Interviewer: The target is a YlxR family protein from an unclassified Streptomyces.

Target sequence: MSGRTQARARPERTCVGCRERAAKNELLRIVQKGDACVPDLRGTLPGRGAYVHPVPVCLDLAVRRRALVRALRARTQLDTQALTQMVTGDTT

Starting nanobody, numbered sequentially: QVQLVESGGGLVQVGGSLRLSCVVSGSEELIKGDGWYRQAPGKRREMVADILPNGTPYYAGSVKGRFTISRDNAKKTSYLQMNNVKPEDTGVYYCRLFGDGIYWGQGTQVTVSS

Predicted structure:
Amino acid sequence: MSGRTQARARPERTCVGCRERAAKNELLRIVQKGDACVPDLRGTLPGRGAYVHPVPVCLDLAVRRRALVRALRARTQLDTQALTQMVTGDTT
Amino acid sequence: QVQLVESGGGLVQVGGSLRLSCVVSGSEELIKGDGWYRQAPGKRREMVADILPNGTPYYAGSVKGRFTISRDNAKKTSYLQMNNVKPEDTGVYYCRLFGDGIYWGQGTQVTVSS
């Protein structure tokens, strides 16, 4: 099949941190659960998703610029502590 | 079950080089990235380098130009080449695999002596 893709096209999403496009399966999907952002590692959770490269630089940009709130269309502030801990491995 | 095994740590002189390896065992079909993180005594774990599936690397500013991350997909192995090491590079180095879960190795000690 050509690079234009035919069946089972590789969907792309924009990383909300660095604003670069990437294959959807190369990005971490994030969904809102209550007042928190939670990672959706398997892509199975319901709801609107935001996508970010699973690296601290992109997560930090997404949080500081409120890109997660915007992408998730959240009406309130969102707790991002769990995402930050997961991406950085901070186990305190 | 996915397991990560680091190797290559040890004692290295200031200005020297060391190569860390992280072998992934078990089945992991979806890989979103590999990384190396480190923790010095009394400090939080920090990112050293990450590499995306497309080969794009990211580095902490303190190691940029001195360290290189790479991956050999056939061997399921991630590498961190550490060149021109400095005393502040001392710490426990952990490999991380981002896939359908987040997996951490047990860590390998790197000690830079002057």

Designer: All the structures and binding changes here are a computational model's predictions, not observations.

Interviewer: Is the interaction with the target likely to be reinforced by the binder mutations Y58M and R96I?

Designer: No, likely badly undermined. In CDR3, R96 hydrogen-bonds to the backbone of target P54 and V87, which isoleucine's side chain cannot do, while Y58 in CDR2 only grazes target V55 and C58. The mutant has no reliable pose. I suspect the lost arginine, but the mutations come together. The starting design remains the current lead.

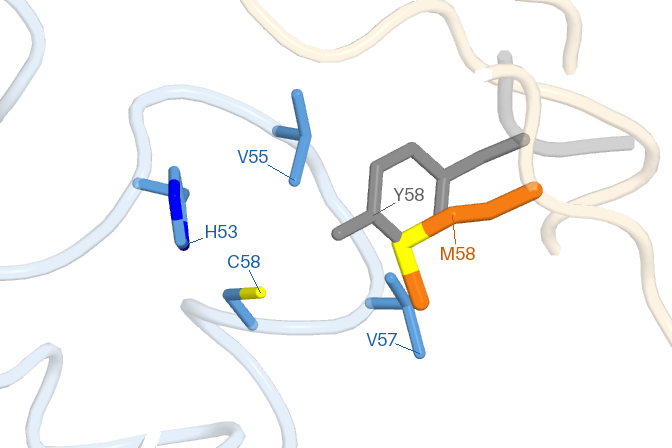
Y58M near target H53, V55, V57 and C58, with the old side chain gray, the new one orange and target residues blue. In every panel, a dashed line is a polar contact in that particular model; the text follows the consensus of the predictions, so the two can differ.

Interviewer: Following Y58G and F98I, how does the binder compare with the current lead?

Designer: It is predicted to bind comparably, so neither is kept. F98 in CDR3 rests against target L28, L41, P54, M86 and V87; the smaller isoleucine retains only P54, and G58 makes no lasting contact. Binder R96 adds a hydrogen bond to target M86's backbone and I102 reaches target L41, which may compensate.

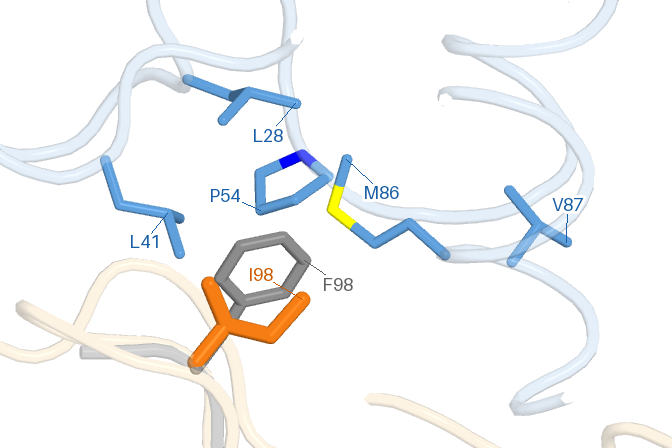
F98I with target L28, L41, P54, M86 and V87.

Interviewer: Claim: the K32F, L52T mutant and the current lead bind about equally. True or false?

Designer: False; the mutant is predicted to bind far worse. K32 in CDR1 lies against target E26 and hydrogen-bonds to L27's backbone, while L52 in CDR2 touches target H53. Phenylalanine removes a positive charge beside an acid, and threonine shortens a hydrophobic contact. Either could explain why no dependable pose emerges.

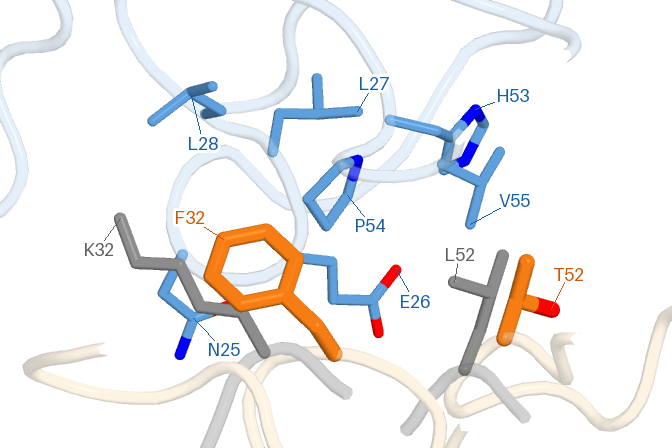
K32F and L52T near target E26, L27 and H53.

Interviewer: Does the L52M, F98P mutant hold on more tightly?

Designer: Seemingly not; its predicted grip loosens greatly, and its placement is uncertain. Methionine puts a more flexible chain where leucine met target H53, and proline removes the ring from the hydrophobic patch around target P54. Since the F98I mutant held up, proline's backbone restriction may matter more than the missing ring, though L52M could contribute.

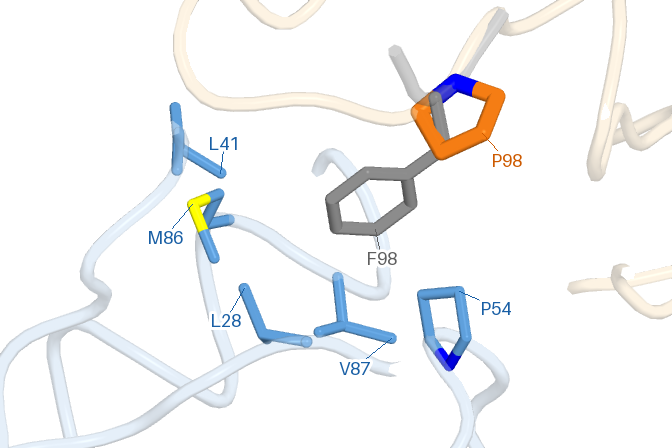
F98P laid onto the earlier pose, with target L28, L41, P54, M86 and V87.

Interviewer: Is G33V deleterious to binding?

Designer: No; it is predicted to be highly advantageous. This CDR1 glycine has no lasting contact, whereas valine nestles against P54 and V55 in a target loop. Binder K32 trades its hydrogen bond for packing against target L27 and P54. A compact hydrophobic side chain probably covers nonpolar surface that glycine leaves bare. This mutant becomes the current lead.

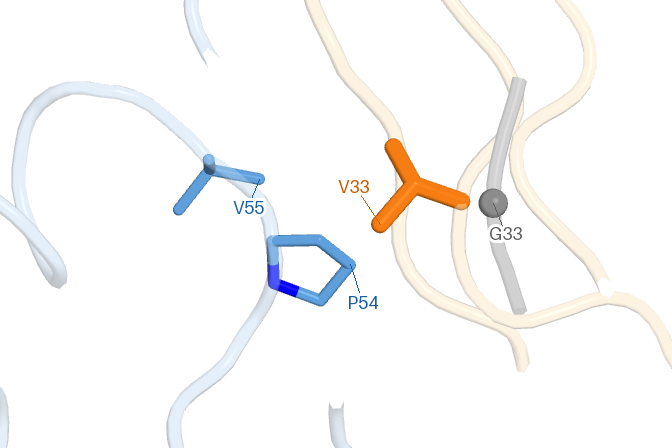
G33V with target P54 and V55.

Interviewer: Label the G99Y, I102Y mutant as gain, loss or neutral.

Designer: A predicted gain, and both CDR3 mutations carry forward with G33V. G99 only skims target L41, while Y99 lies against target N25. I102 touches target M86; Y102 keeps that, adds P54 and hydrogen-bonds to its backbone, using both ring and hydroxyl. The pose shifts: binder E29 forms a salt bridge with target R10, while binder L30 and K32 lose contacts. Neither tyrosine can take sole credit.

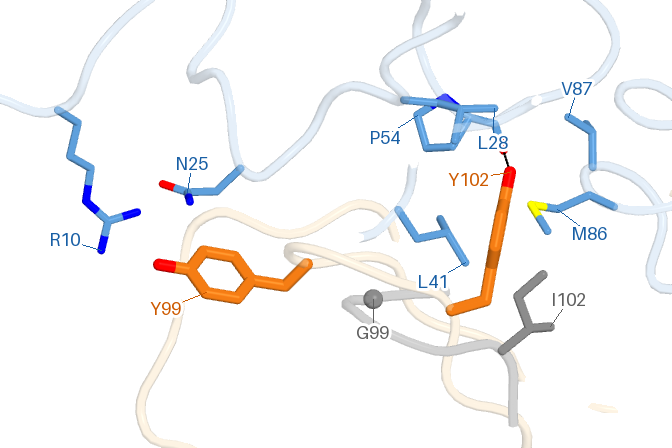
G99Y and I102Y with target R10, N25, L41, P54 and M86.

Interviewer: Is the interaction likely to be reinforced by I31S?

Designer: No, likely left as is. I31 in CDR1 leans on target R10, whereas serine hydrogen-bonds to target E26, and binder Y99 gains a hydrogen bond to target N25. Packing traded for polar contacts seems an even exchange, so I31 stays.

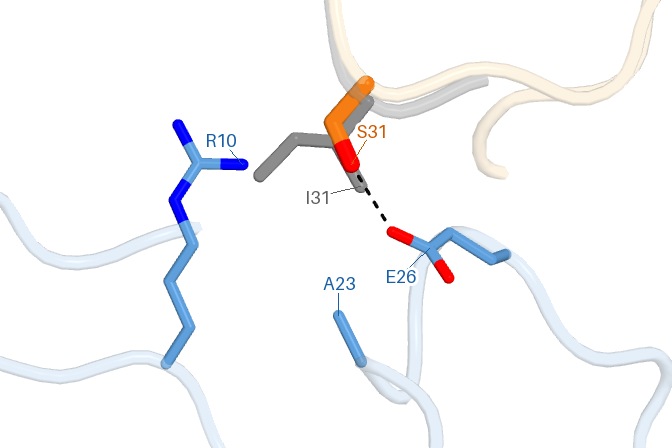
I31S with target R10, A23 and E26.

Interviewer: With E29N and I31S together, how does the binder compare?

Designer: It is expected to bind comparably, leaving the current lead unchanged. S31 again bonds to target E26, and the neutral N29 in CDR1 gives up the salt bridge to target R10. That bridge apparently adds little, perhaps because water competes for both charges.

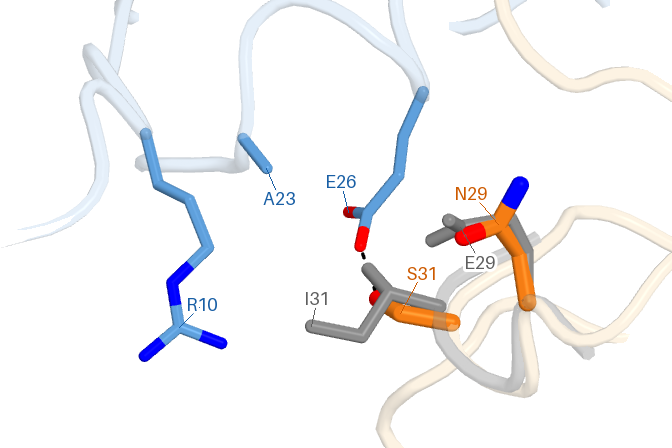
E29N and I31S with target R10, A23 and E26.

Interviewer: Claim: the E29N, P53S mutant binds about as well as the current lead. True or false?

Designer: True, about equally in the prediction, so it is not adopted. The bridge to target R10 disappears again. In CDR2, P53 rests on target E26, and serine hydrogen-bonds to it instead. That glutamate seems to accept either a nonpolar neighbor or a small donor.

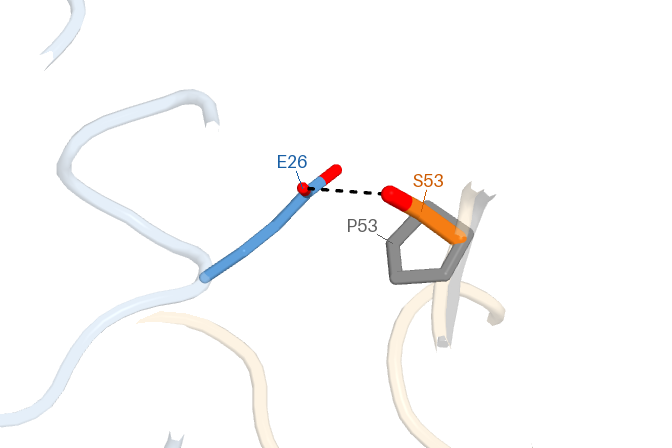
P53S with target E26.

Interviewer: Does the E29N, G101I mutant grip more tightly?

Designer: Seemingly not; its predicted grip loosens. N29 loses the salt bridge, and where G101 in CDR3 brushes target L41, isoleucine finds no stable partner. Contacts rearrange, with binder V33 leaving target P54. Because E29N is tolerated in the earlier mutants, G101I is the likelier cause.

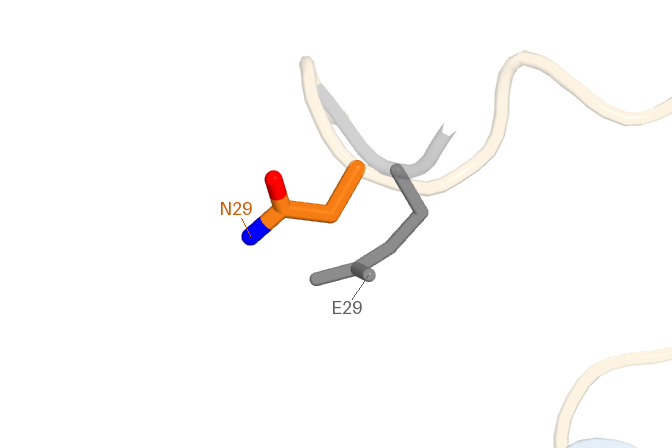
E29N, with the old binder laid onto the new pose and no target residue close enough to draw.

Interviewer: Is the combination of R96T and D100L deleterious?

Designer: Yes, severely so in the prediction, with no trustworthy pose. Threonine is probably too short to replace R96's bonds to the backbone of target P54 and V87. D100 in CDR3 hydrogen-bonds to target N25 through both backbone and side chain, and leucine has no polar side chain to offer. Their separate costs are unknown.

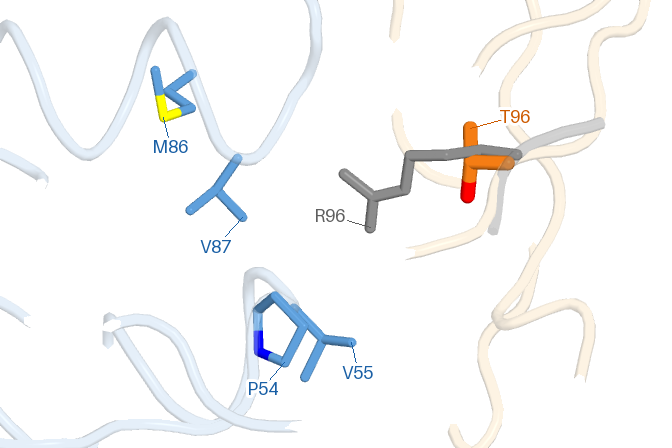
R96T laid onto the earlier pose, with target P54, V55, M86 and V87.

Interviewer: Label G101I alone as gain, loss or neutral.

Designer: A predicted loss, so this mutation suffices for the earlier decline. Isoleucine again fails to engage target L41, while binder V33 loses target P54 and binder L52 loses target H53. Glycine may permit a CDR3 turn that a branched side chain strains.

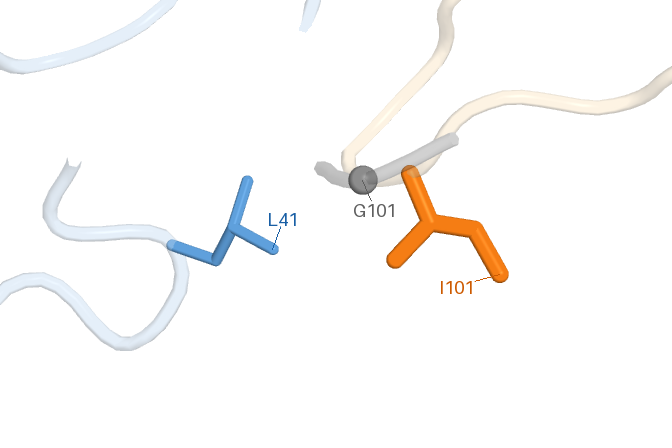
G101I with target L41.

Interviewer: Are P53H and F98K likely to reinforce the interaction?

Designer: No, they likely undermine it greatly, and the model cannot place the mutant reliably. Binder F98 now sits against target E26, L27, L28 and P54, so lysine would bring a charge into mostly nonpolar surroundings. Histidine also adds bulk where binder P53 meets target E26. Either may be responsible.

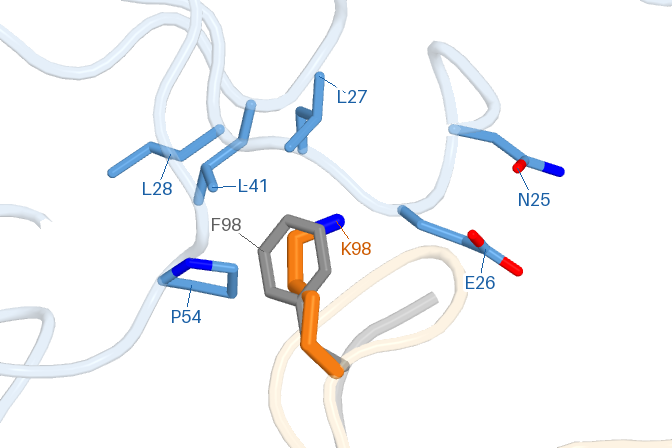
F98K with target E26, L27, L28 and P54.

Interviewer: Following Y99P and Y102F, how does the binder compare with the current lead?

Designer: It is predicted to bind far worse. P99 loses tyrosine's contact with target N25, and neighboring D100 loses its backbone bond to that residue. F102 touches target P54, M86 and V87 but lacks the hydroxyl to bond with P54's backbone. A distorted CDR3 and the missing hydroxyl are both plausible causes.

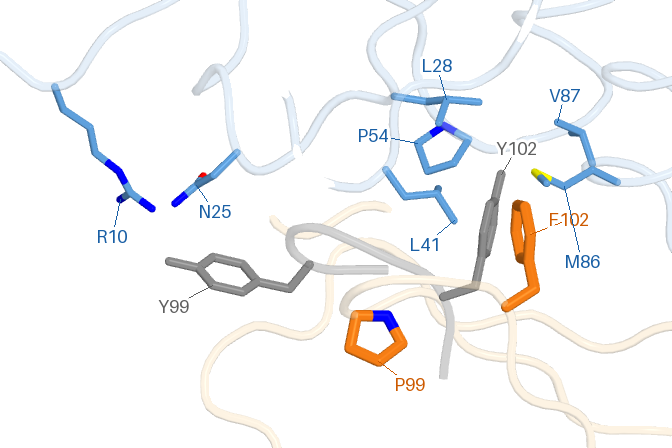
Y99P and Y102F with target N25, P54, M86 and V87.

Interviewer: Claim: the N54S mutant and the current lead bind about equally. True or false?

Designer: True, as modelled. N54 in CDR2 has no persistent contact, and serine merely grazes target E20. Swapping small polar residues at the rim probably changes little, and N54 stays.

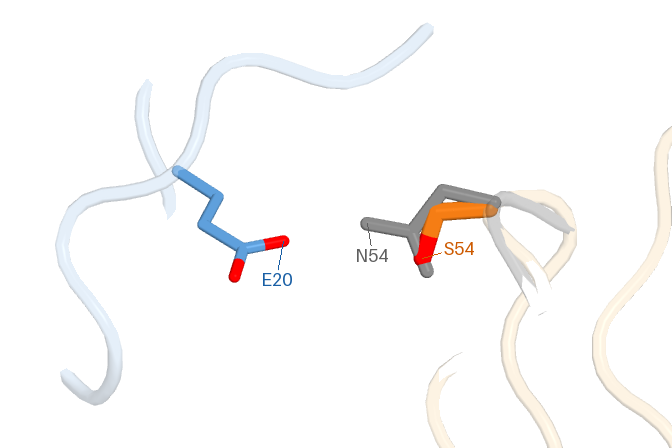
N54S with target E20.

Interviewer: Does the R96P mutant hold on more tightly?

Designer: Seemingly not; its predicted grip loosens sharply. Proline cannot donate hydrogen bonds to the backbone of target P54 and V87, and it makes no lasting contact. The pose shifts, pulling binder V33 off target P54 and framework Y37 off target P56. Proline may also disturb the fold, but isoleucine and threonine appear in much weaker mutants too, suggesting that arginine is an anchor.

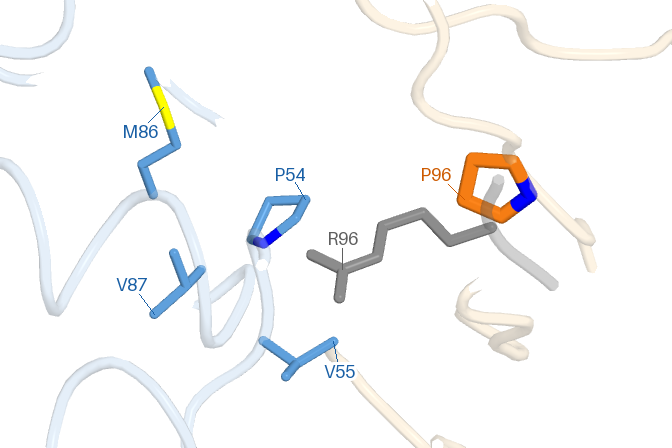
R96P with target P54, V55, M86 and V87.

Interviewer: Is Y99Q deleterious?

Designer: Yes, it is predicted to be. Glutamine does not keep tyrosine's contact with target N25, and binder D100's hydrogen bonds to N25 vanish, as does binder E29's salt bridge. The flat ring may hold this stretch of CDR3 in place better than a flexible amide or a proline.

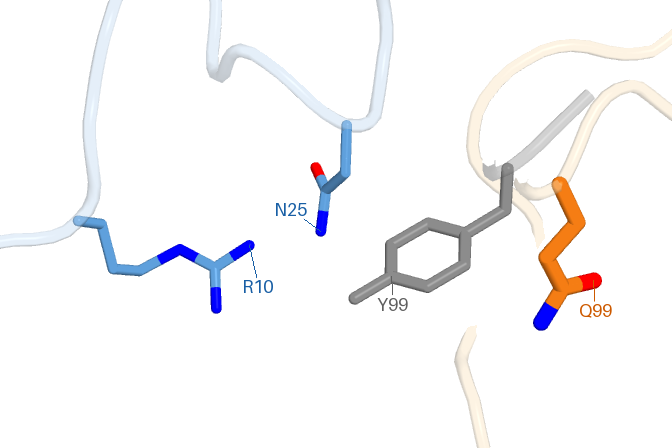
Y99Q with target R10 and N25.

Interviewer: Label D50N as gain, loss or neutral.

Designer: A large predicted loss. This CDR2 residue touches target V55 as either aspartate or asparagine, so its own contact does not explain the result. Elsewhere, binder V33, Y37 and L52 lose target P54, P56 and H53, respectively. The carboxylate might organize the binder's surface, but that is conjecture.

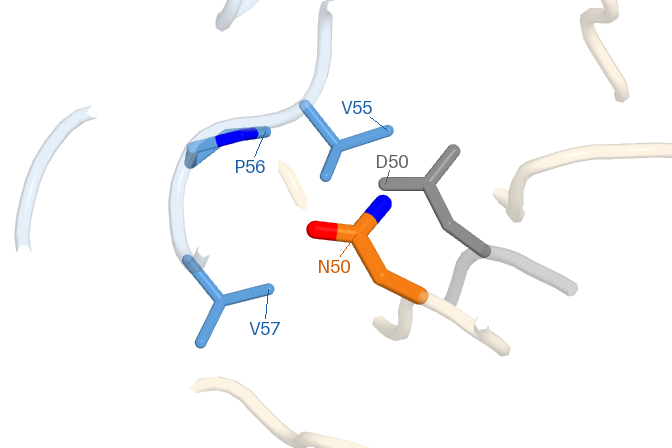
D50N with target V55, P56 and V57.

Interviewer: Is the interaction likely to be reinforced by L52W and Y58L?

Designer: No, likely greatly undermined. Tryptophan trades leucine's contact with target H53 for C18, V57 and C58. Binder Y58 now covers target V55, V57 and C58, of which leucine keeps only V57. Binder V33, Y37 and W104 also lose contacts. The bulky indole may pry the surfaces apart, though the lost tyrosine could matter too.

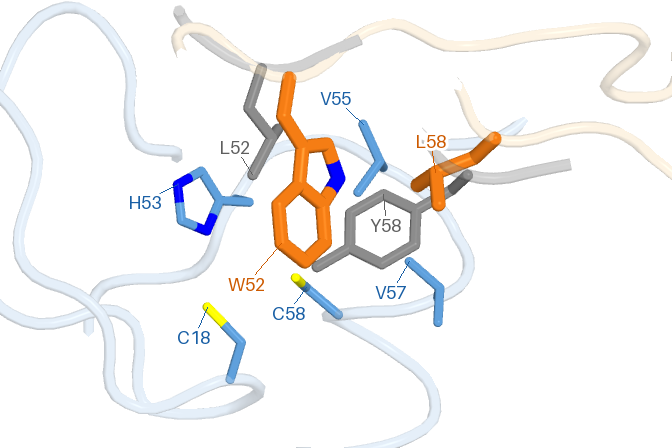
L52W and Y58L with target C18, H53, V55, V57 and C58.

Interviewer: Which design comes out best overall?

Designer: The one carrying G33V, G99Y and I102Y, predicted to bind far better than the start, with a confidently modelled interface.

Final sequence: QVQLVESGGGLVQVGGSLRLSCVVSGSEELIKVDGWYRQAPGKRREMVADILPNGTPYYAGSVKGRFTISRDNAKKTSYLQMNNVKPEDTGVYYCRLFYDGYYWGQGTQVTVSS

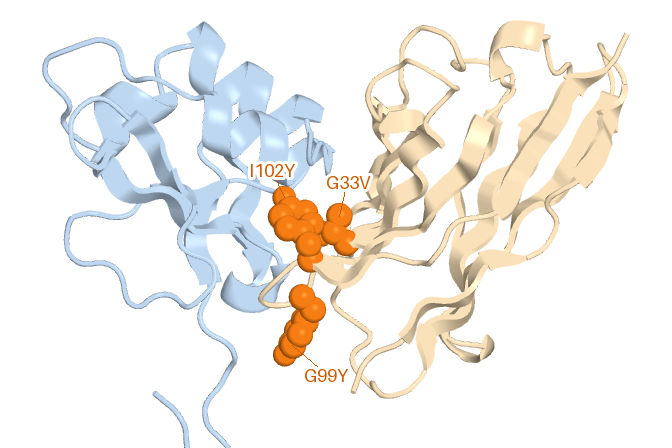
The final complex, with the target pale blue, the binder pale orange and the side chains at G33V, G99Y and I102Y as orange spheres.

Interviewer: What does this target want from a binder?

Designer: The predictions favor covering the target's H53 to P56 stretch and nearby M86 and V87 with nonpolar surface, while offering hydrogen bonds to its backbone. On the binder, that means a compact hydrophobic valine at 33, a long donor, arginine, at 96, and a hydrophobic residue at 98. Tyrosine at 99 appears to support D100 against target N25. Tyrosine at 102 supplies packing and a hydrogen bond, though it is never changed alone.

They also favor keeping D50 and G101, and less certainly L52, whose replacements all come in pairs. Framework Y37, M47 and W104 add packing, and R44 pairs with target D90, but none is varied. Binder positions 29, 31, 53 and 54 accept small polar residues with no predicted gain.

Avoid removing the charge at 50 or 96, or adding branched bulk at 101. On evidence that comes mostly from paired mutations, also avoid proline at 96, 98 or 99, lysine at 98 and tryptophan at 52.